Student: The target is a DUF411 domain-containing protein from Pseudomonadota: MALRLAHYFVVGGLLSFTGFVSFAHAEPVTAAPQMTMYKDPYCGCCEGWAEHMKAAGFNVTVKVEEAMDTVKAKYGVGANLASCHTAVVDGYVIEGHVPAGAVKRLLAERPQATGLTAPGMPMGSPGMEMPGSKADTYDVLLFKGQMTKPFARYEGTQAL

The starting minibinder is: QSSQNAFEEMAYRLQRLAREYLEGKRSAEELAEAFADVFREYDAREPMSFNDPKEKLSITVDVKDDRLYIEIRHGNRVFREVFPANQ

Backbone model:
């Protein structure tokens, strides 16, 4: 790989150690899961959700989109399943304020589906935490097209 | 054992059945029976829903006590029927 090493001896022969140290670091490194989040320019709660996902170990790239309806159509998110942002991770669509625990379970189980949605903006869900407000109880749904089934249930950020 | 694959395969078939209903090729009764047939074929024991708000159509299937409870709401009309979950 990348010869890293290109062998420029930039610092001296000791830097050629990469060839031998690689055995200690040759195990497959599981990189942080790469997630892209598409959001409307004016969505503040979407940024809160992105921070929740980053804190959970995802590497999140935020893309601001003027035409969120086009993004949702591209990724197969129907109007009844829609929320304020659409994210993609490892081939799955994550629609709305889905807690990171549900996303991690999805990636561990890898069901054949488009992804997960938490429709709307449930109060207290990740990015929707409001001090002094009661948290909603809501479903996280597995979806393909217009078909759904329950995947997980939450109150705020607490799995039930 | 292959329940992970079943959802996507069922979703494809069930959505096609819902479109046939919207095209007038099936009655609500025939749609409910066809949904039940798909559930039985896959031995599906988890609830599923279909929603098309543009067409004002929603279909729910609940599974309880070896029975399939199917509700079809289309506009102001509601059709409900119960089928055995076993073939």
């Amino acid at each position: 790989m990348a010869l890293r090493l290109a062998h420029y001896f930039v610092v001296g022969g000791l830097l050629s150690f990469t060839g031998f140290v690689s055995f200690a670091h040759a195990e497959p490194v599981t990189a942080a899961p790469q997630m892209t989040m598409y959001k409307d320019p004016y969505c503040g709660c979407c940024e809160g959700w992105a921070e929740h996902m980053k804190a959970a170990g995802f590497n999140v790239t935020v893309k601001v989109e003027e035409a969120m309806d086009t993004v949702k159509a591209k990724y197969g998110v129907g109007a009844n399943l829609a929320s304020c942002h659409t994210a993609v991770v490892d081939g799955y669509v994550i629609e709305g304020h889905v807690p990171a625990g549900a996303v991690k379970r999805l990636l561990a189980e890898r069901p054949q589906a488009t992804g997960l949605t938490a429709p709307g903006m449930p109060m207290g869900s990740p990015g929707m935490e409001m001090p002094g407000s009661k948290a909603d109880t809501y479903d996280v749904l597995l979806f393909k097209g217009q078909m759904t089934k329950p995947f997980a249930r939450y109150e705020g950020t607490q799995a039930l | 054992q292959s329940s992970q694959n079943a959802f996507e395969e069922m979703a494809y078939r069930l959505q096609r059945l819902a479109r046939e209903y919207l095209e007038g090729k099936r009655s609500a009764e025939e749609l409910a029976e066809a949904f039940a047939d798909v559930f039985r074929e896959y031995d599906a024991r988890e609830p599923m829903s279909f929603n098309d708000p543009k067409e004002k159509l929603s279909i729910t299937v609940d599974v309880k006590d070896d029975r399939l409870y199917i509700e079809i709401r289309h506009g102001n009309r509601v059709f409900r029927e119960v089928f055995p979950a076993n073939q």

Tutor: All structures and binding outcomes here are computed predictions, not measurements.

Student: Binder Phe50, in the first strand, rests against target Gln146 and Met147. What would you anticipate from F50L?

Tutor: A large predicted decline, so Phe50 stays. No reliable bound arrangement emerges. Leucine probably cannot cover those residues as the broad aromatic ring does.

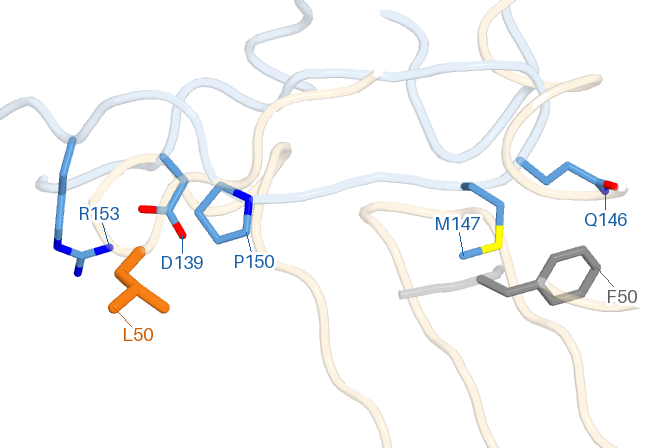
F50L overlaid on the parent's pose near target Gln146 and Met147, with the old side chain gray, the new one orange and target residues blue. Each close-up shows one of several predicted models, with close polar atoms joined by dashes; the text counts only contacts that most of the models share.

Student: Next door, binder Ser49 makes a backbone hydrogen bond with target Thr148. Is complex formation favoured or disfavoured by S49N?

Tutor: Strongly disfavoured in the prediction, with no convincing complex, so the change is dropped. Asparagine tends to suit strands poorly and may disturb the backbone pairing.

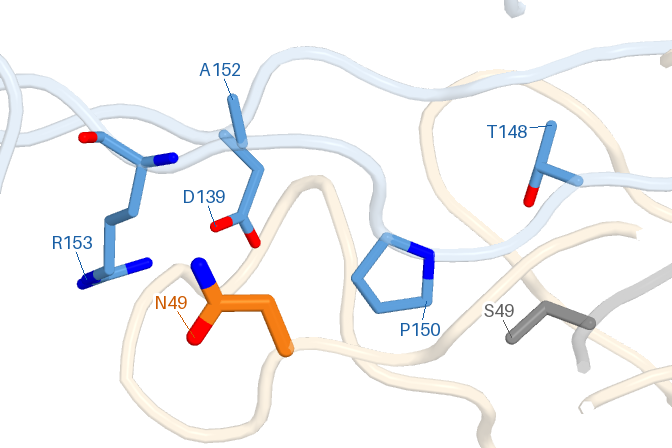
S49N overlaid on the parent's pose near target Thr148 and Pro150.

Student: Another variant combines S49T with N86H, at a binder loop position lacking steady target contact. Does that disrupt association?

Tutor: No, predicted association improves, and this becomes the parent. Thr49 keeps the backbone bond to target Thr148, while His86 makes no lasting contact. Threonine's liking for strands might help, but the contacts don't explain the gain, and neither change can be credited alone.

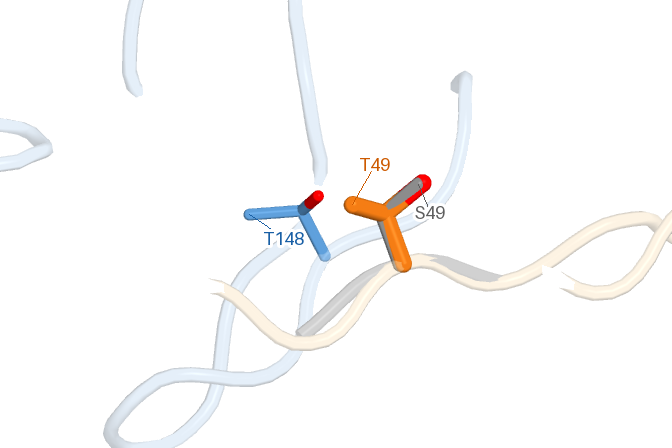
S49T beside target Thr148.

Student: Binder Gln4, in the first helix, only grazes target Glu109, Pro111 and Gln112. Is Q4E predicted to bind more strongly?

Tutor: No, it appears comparable, and the parent stays. Glu4 brushes the same residues, probably too lightly to matter. Elsewhere, binder Gln15 gains contact with target Gly145.

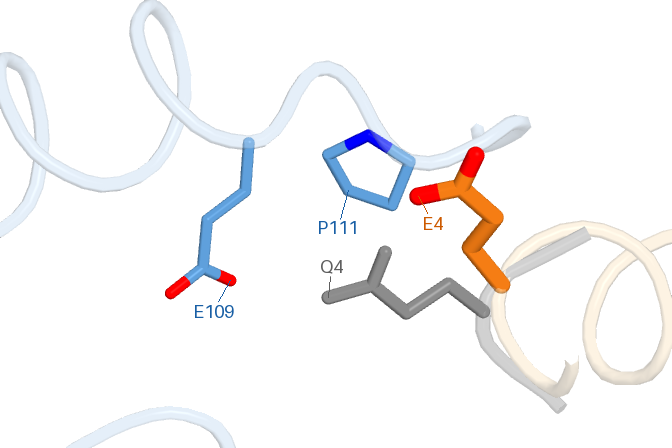
Q4E near target Glu109 and Pro111.

Student: In that helix, Glu8 lies against target Gln112 and Lys144, with a backbone hydrogen bond to the former and a salt bridge to the latter. Binder strand residue Asn51 touches target Asn80 and pairs backbones with Gln146. Do E8Y and N51S together strengthen binding?

Tutor: No, modelled binding weakens, and neither is kept. Ser51 preserves its contacts, while Tyr8 retains the packing but loses both polar interactions. The bulky ring may prevent a close backbone approach, though either change could be responsible.

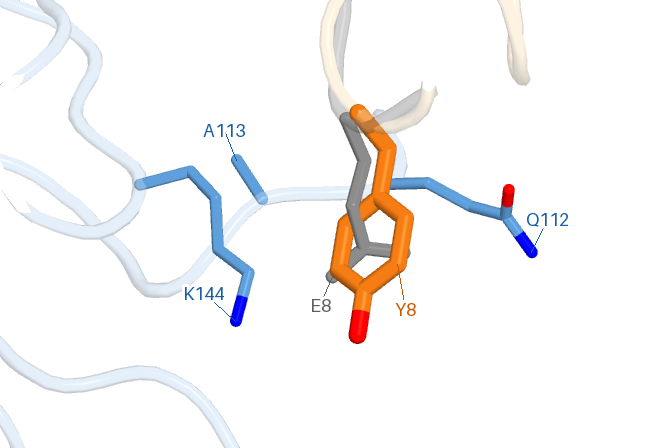
E8Y near target Gln112, Ala113 and Lys144.

Student: Binder Tyr12, further along the helix, touches and hydrogen-bonds to target Lys144. What would you expect from Y12D?

Tutor: A predicted improvement, giving a new parent. Asp12 forms a salt bridge with that lysine. The benefit could come from the charge pairing or simply from removing a large ring beside it.

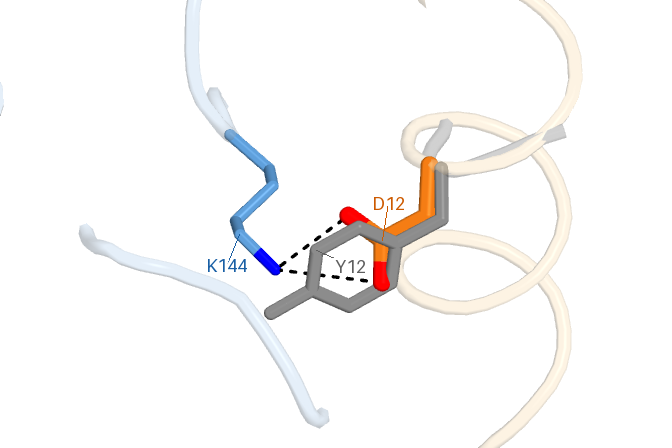
Y12D beside target Lys144.

Student: In this parent, binder Gln4 makes a backbone hydrogen bond with target Gln112. Does Q4E now favour or disfavour the complex?

Tutor: Neither, according to the prediction, so Gln4 stays. Glu4 has no steady target contact, which suggests that this bond is dispensable.

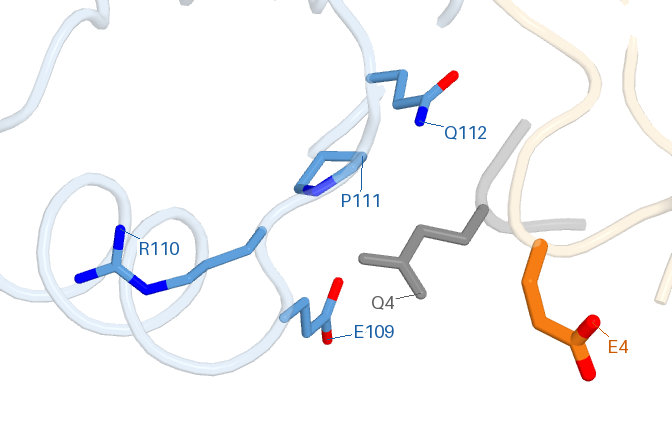
Q4E near target Glu109, Arg110, Pro111 and Gln112.

Student: Binder Glu8 still has its backbone bond to target Gln112 and its salt bridge to Lys144. Does E8L disrupt association?

Tutor: Yes, predicted association is weaker, and the change is dropped. Leu8 touches both residues but makes neither bond, and binder Asn51 loses contact with target Asn80. As with tyrosine, a bulky hydrophobic group may sit poorly between these polar residues.

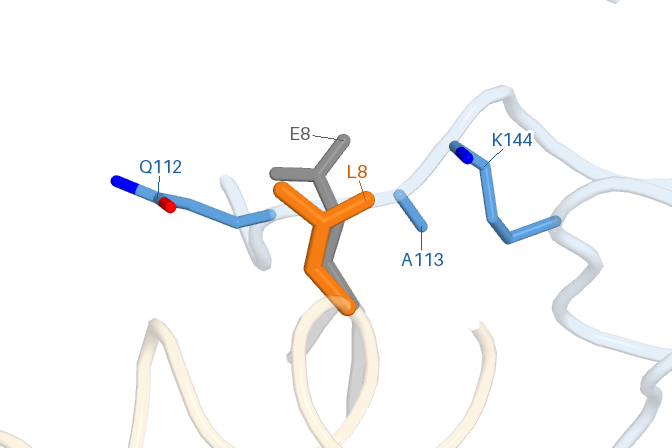
E8L near target Gln112, Ala113 and Lys144.

Student: D12N removes the charge that binder Asp12 pairs with target Lys144. Is that variant predicted to bind more strongly?

Tutor: No, it appears comparable, so Asp12 remains. Asn12 only skims the lysine. The earlier gain therefore probably owes more to losing tyrosine than to forming a salt bridge.

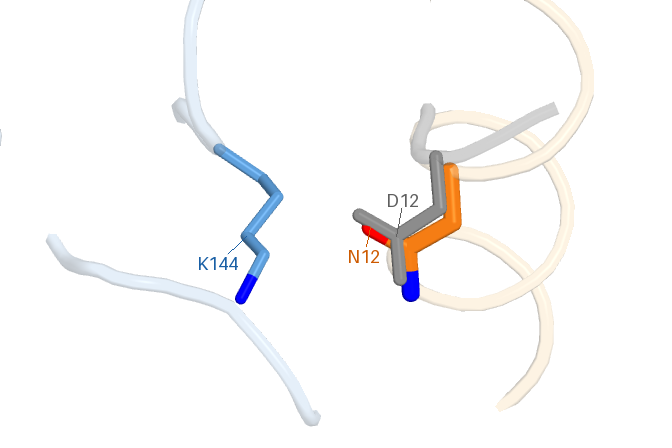
D12N beside target Lys144.

Student: Phe7, in the binder's first helix, nestles among target Ala113, Leu142, Phe143, Lys144, Thr148 and Lys149. Does F7E give stronger binding than the parent's?

Tutor: No, computed binding weakens drastically, and Phe7 stays. The binder has no dependable placement. Glutamate likely sacrifices the ring's extensive packing while pushing a charge into a largely nonpolar site.

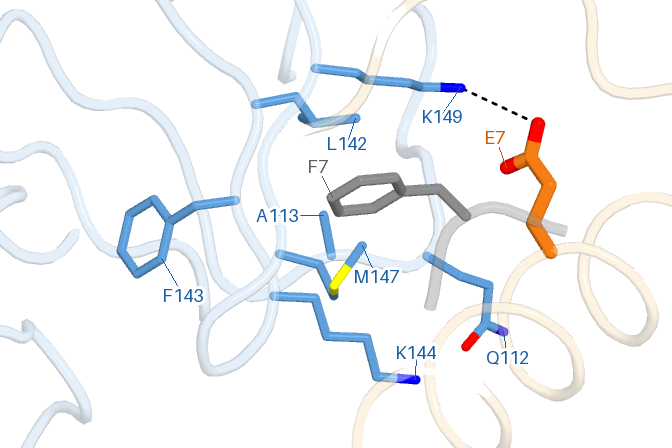
F7E among target Ala113, Leu142, Phe143, Lys144 and Lys149.

Student: Suppose that position takes F7S, together with P47W, where the binder's loop proline leans on target Pro150. What would you anticipate?

Tutor: A steep predicted decline, with no trustworthy complex, so neither is kept. Losing the Phe7 ring would fit the previous result, but tryptophan could also distort the loop, and the effects can't be separated.

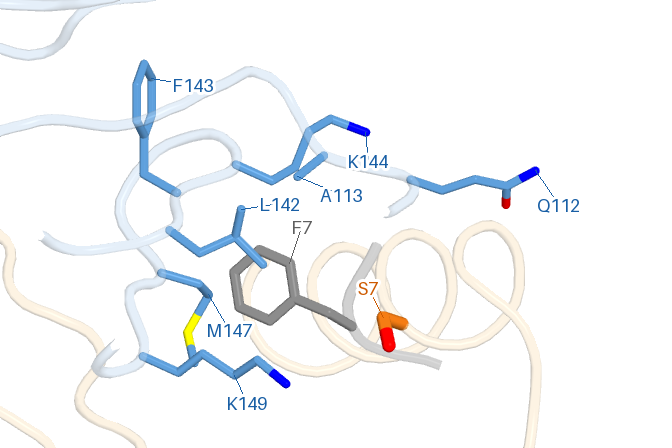
F7S overlaid on the parent's pose near target Ala113, Leu142, Phe143 and Lys144.

Student: Back on the strand, binder Thr49 pairs backbones with target Thr148. Is the complex favoured or disfavoured by T49V?

Tutor: Neither; predicted formation is unaffected, and Thr49 stays. Val49 keeps the backbone bond. Valine has threonine's shape without its hydroxyl, so that group seems unnecessary.

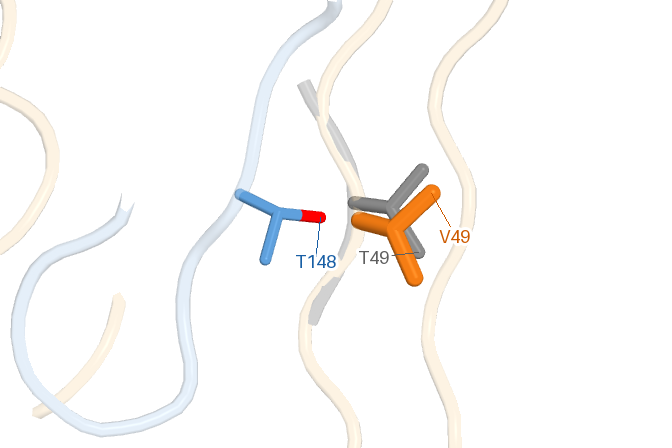
T49V beside target Thr148.

Student: Does T49S, restoring the original residue at that backbone pairing, disrupt association?

Tutor: No, modelled association is about the same, and the parent stands. The bond to target Thr148 persists. Serine, threonine and valine all seem compatible with the pairing, so the earlier gain from S49T with N86H can't confidently be assigned to threonine.

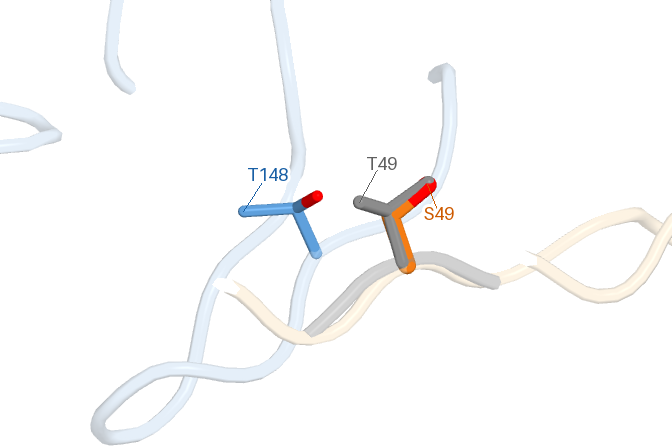
T49S beside target Thr148.

Student: Returning to binder Gln4 and its backbone bond with target Gln112, is Q4D predicted to bind more strongly?

Tutor: No, it appears comparable and isn't adopted. Asp4 trades that bond for contact with target Pro111 and a salt bridge to Lys149, but sits near the negatively charged Glu109. The gains and costs may cancel.

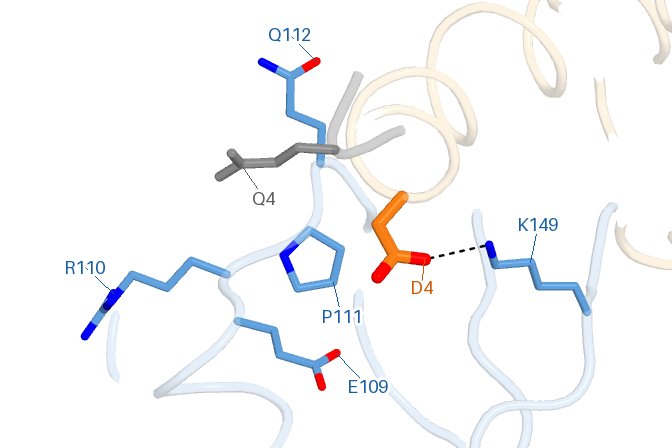
Q4D near target Glu109, Pro111, Gln112 and Lys149.

Student: Ala11, on the binder's first helix, sits against target Lys144 and Met147. Does A11L bring stronger binding than the parent's?

Tutor: No, predicted binding is far weaker, so Ala11 stays. No credible bound structure emerges. Alanine probably fits a tight space where leucine would force the helix away.

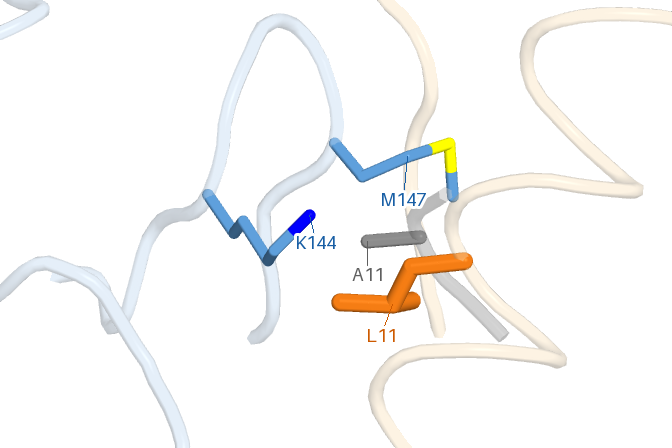
A11L beside target Lys144 and Met147.

Student: E8G removes the side chain of binder Glu8, which touches target Gln112 and salt-bridges to Lys144. What outcome would you expect?

Tutor: A predicted improvement, and it is carried forward. Gly8 gives up the packing and salt bridge but keeps the backbone bond to target Gln112, which tyrosine and leucine both lose. Glycine usually destabilizes helices, yet here it may let the backbone settle closer to the target.

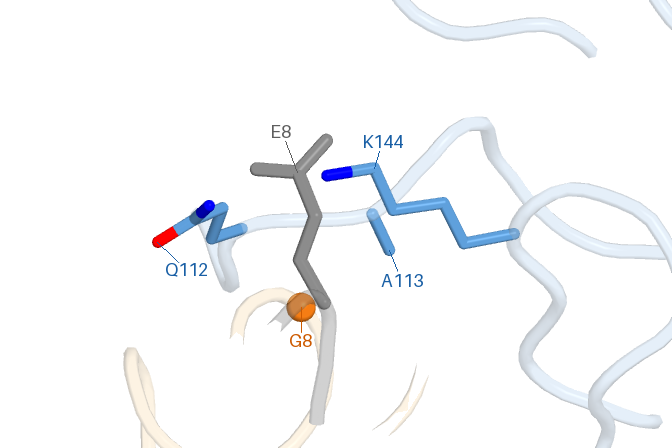
E8G near target Gln112, Ala113 and Lys144.

Student: Which design is best overall?

Tutor: The one carrying E8G, Y12D, S49T and N86H. It is predicted to bind far better than the start, with a confidently modelled interface: QSSQNAFGEMADRLQRLAREYLEGKRSAEELAEAFADVFREYDAREPMTFNDPKEKLSITVDVKDDRLYIEIRHGNRVFREVFPAHQ

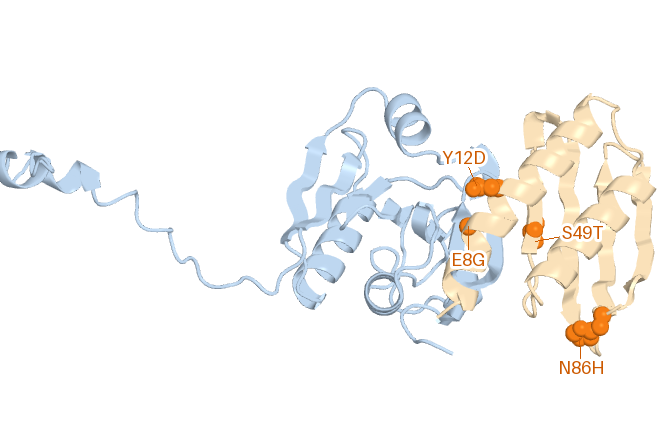
The final complex, with the target pale blue, the binder pale orange and side chains that differ from the start as orange spheres.

Student: So what does this target want from a binder?

Tutor: The predictions favour a helix and a strand gripping the target from Leu142 to Pro150. Binder Phe7 and Phe50 appear to be aromatic anchors, and binder Ala11, Leu14, Gln15 and Met48 join them around target Met147. Binder positions 49 and 51 pair backbones with target Thr148 and Gln146, with serine, threonine or valine all acceptable at 49.

Near target Gln112 and Lys144, the predictions favour small binder residues: glycine at 8, alanine at 11, and aspartate or asparagine at 12. Close fit seems to matter more there than salt bridges, while position 4 tolerates glutamine or either acidic residue. Avoid removing either aromatic anchor, placing asparagine at 49, or crowding positions 8, 11 and 12 with bulky hydrophobic side chains.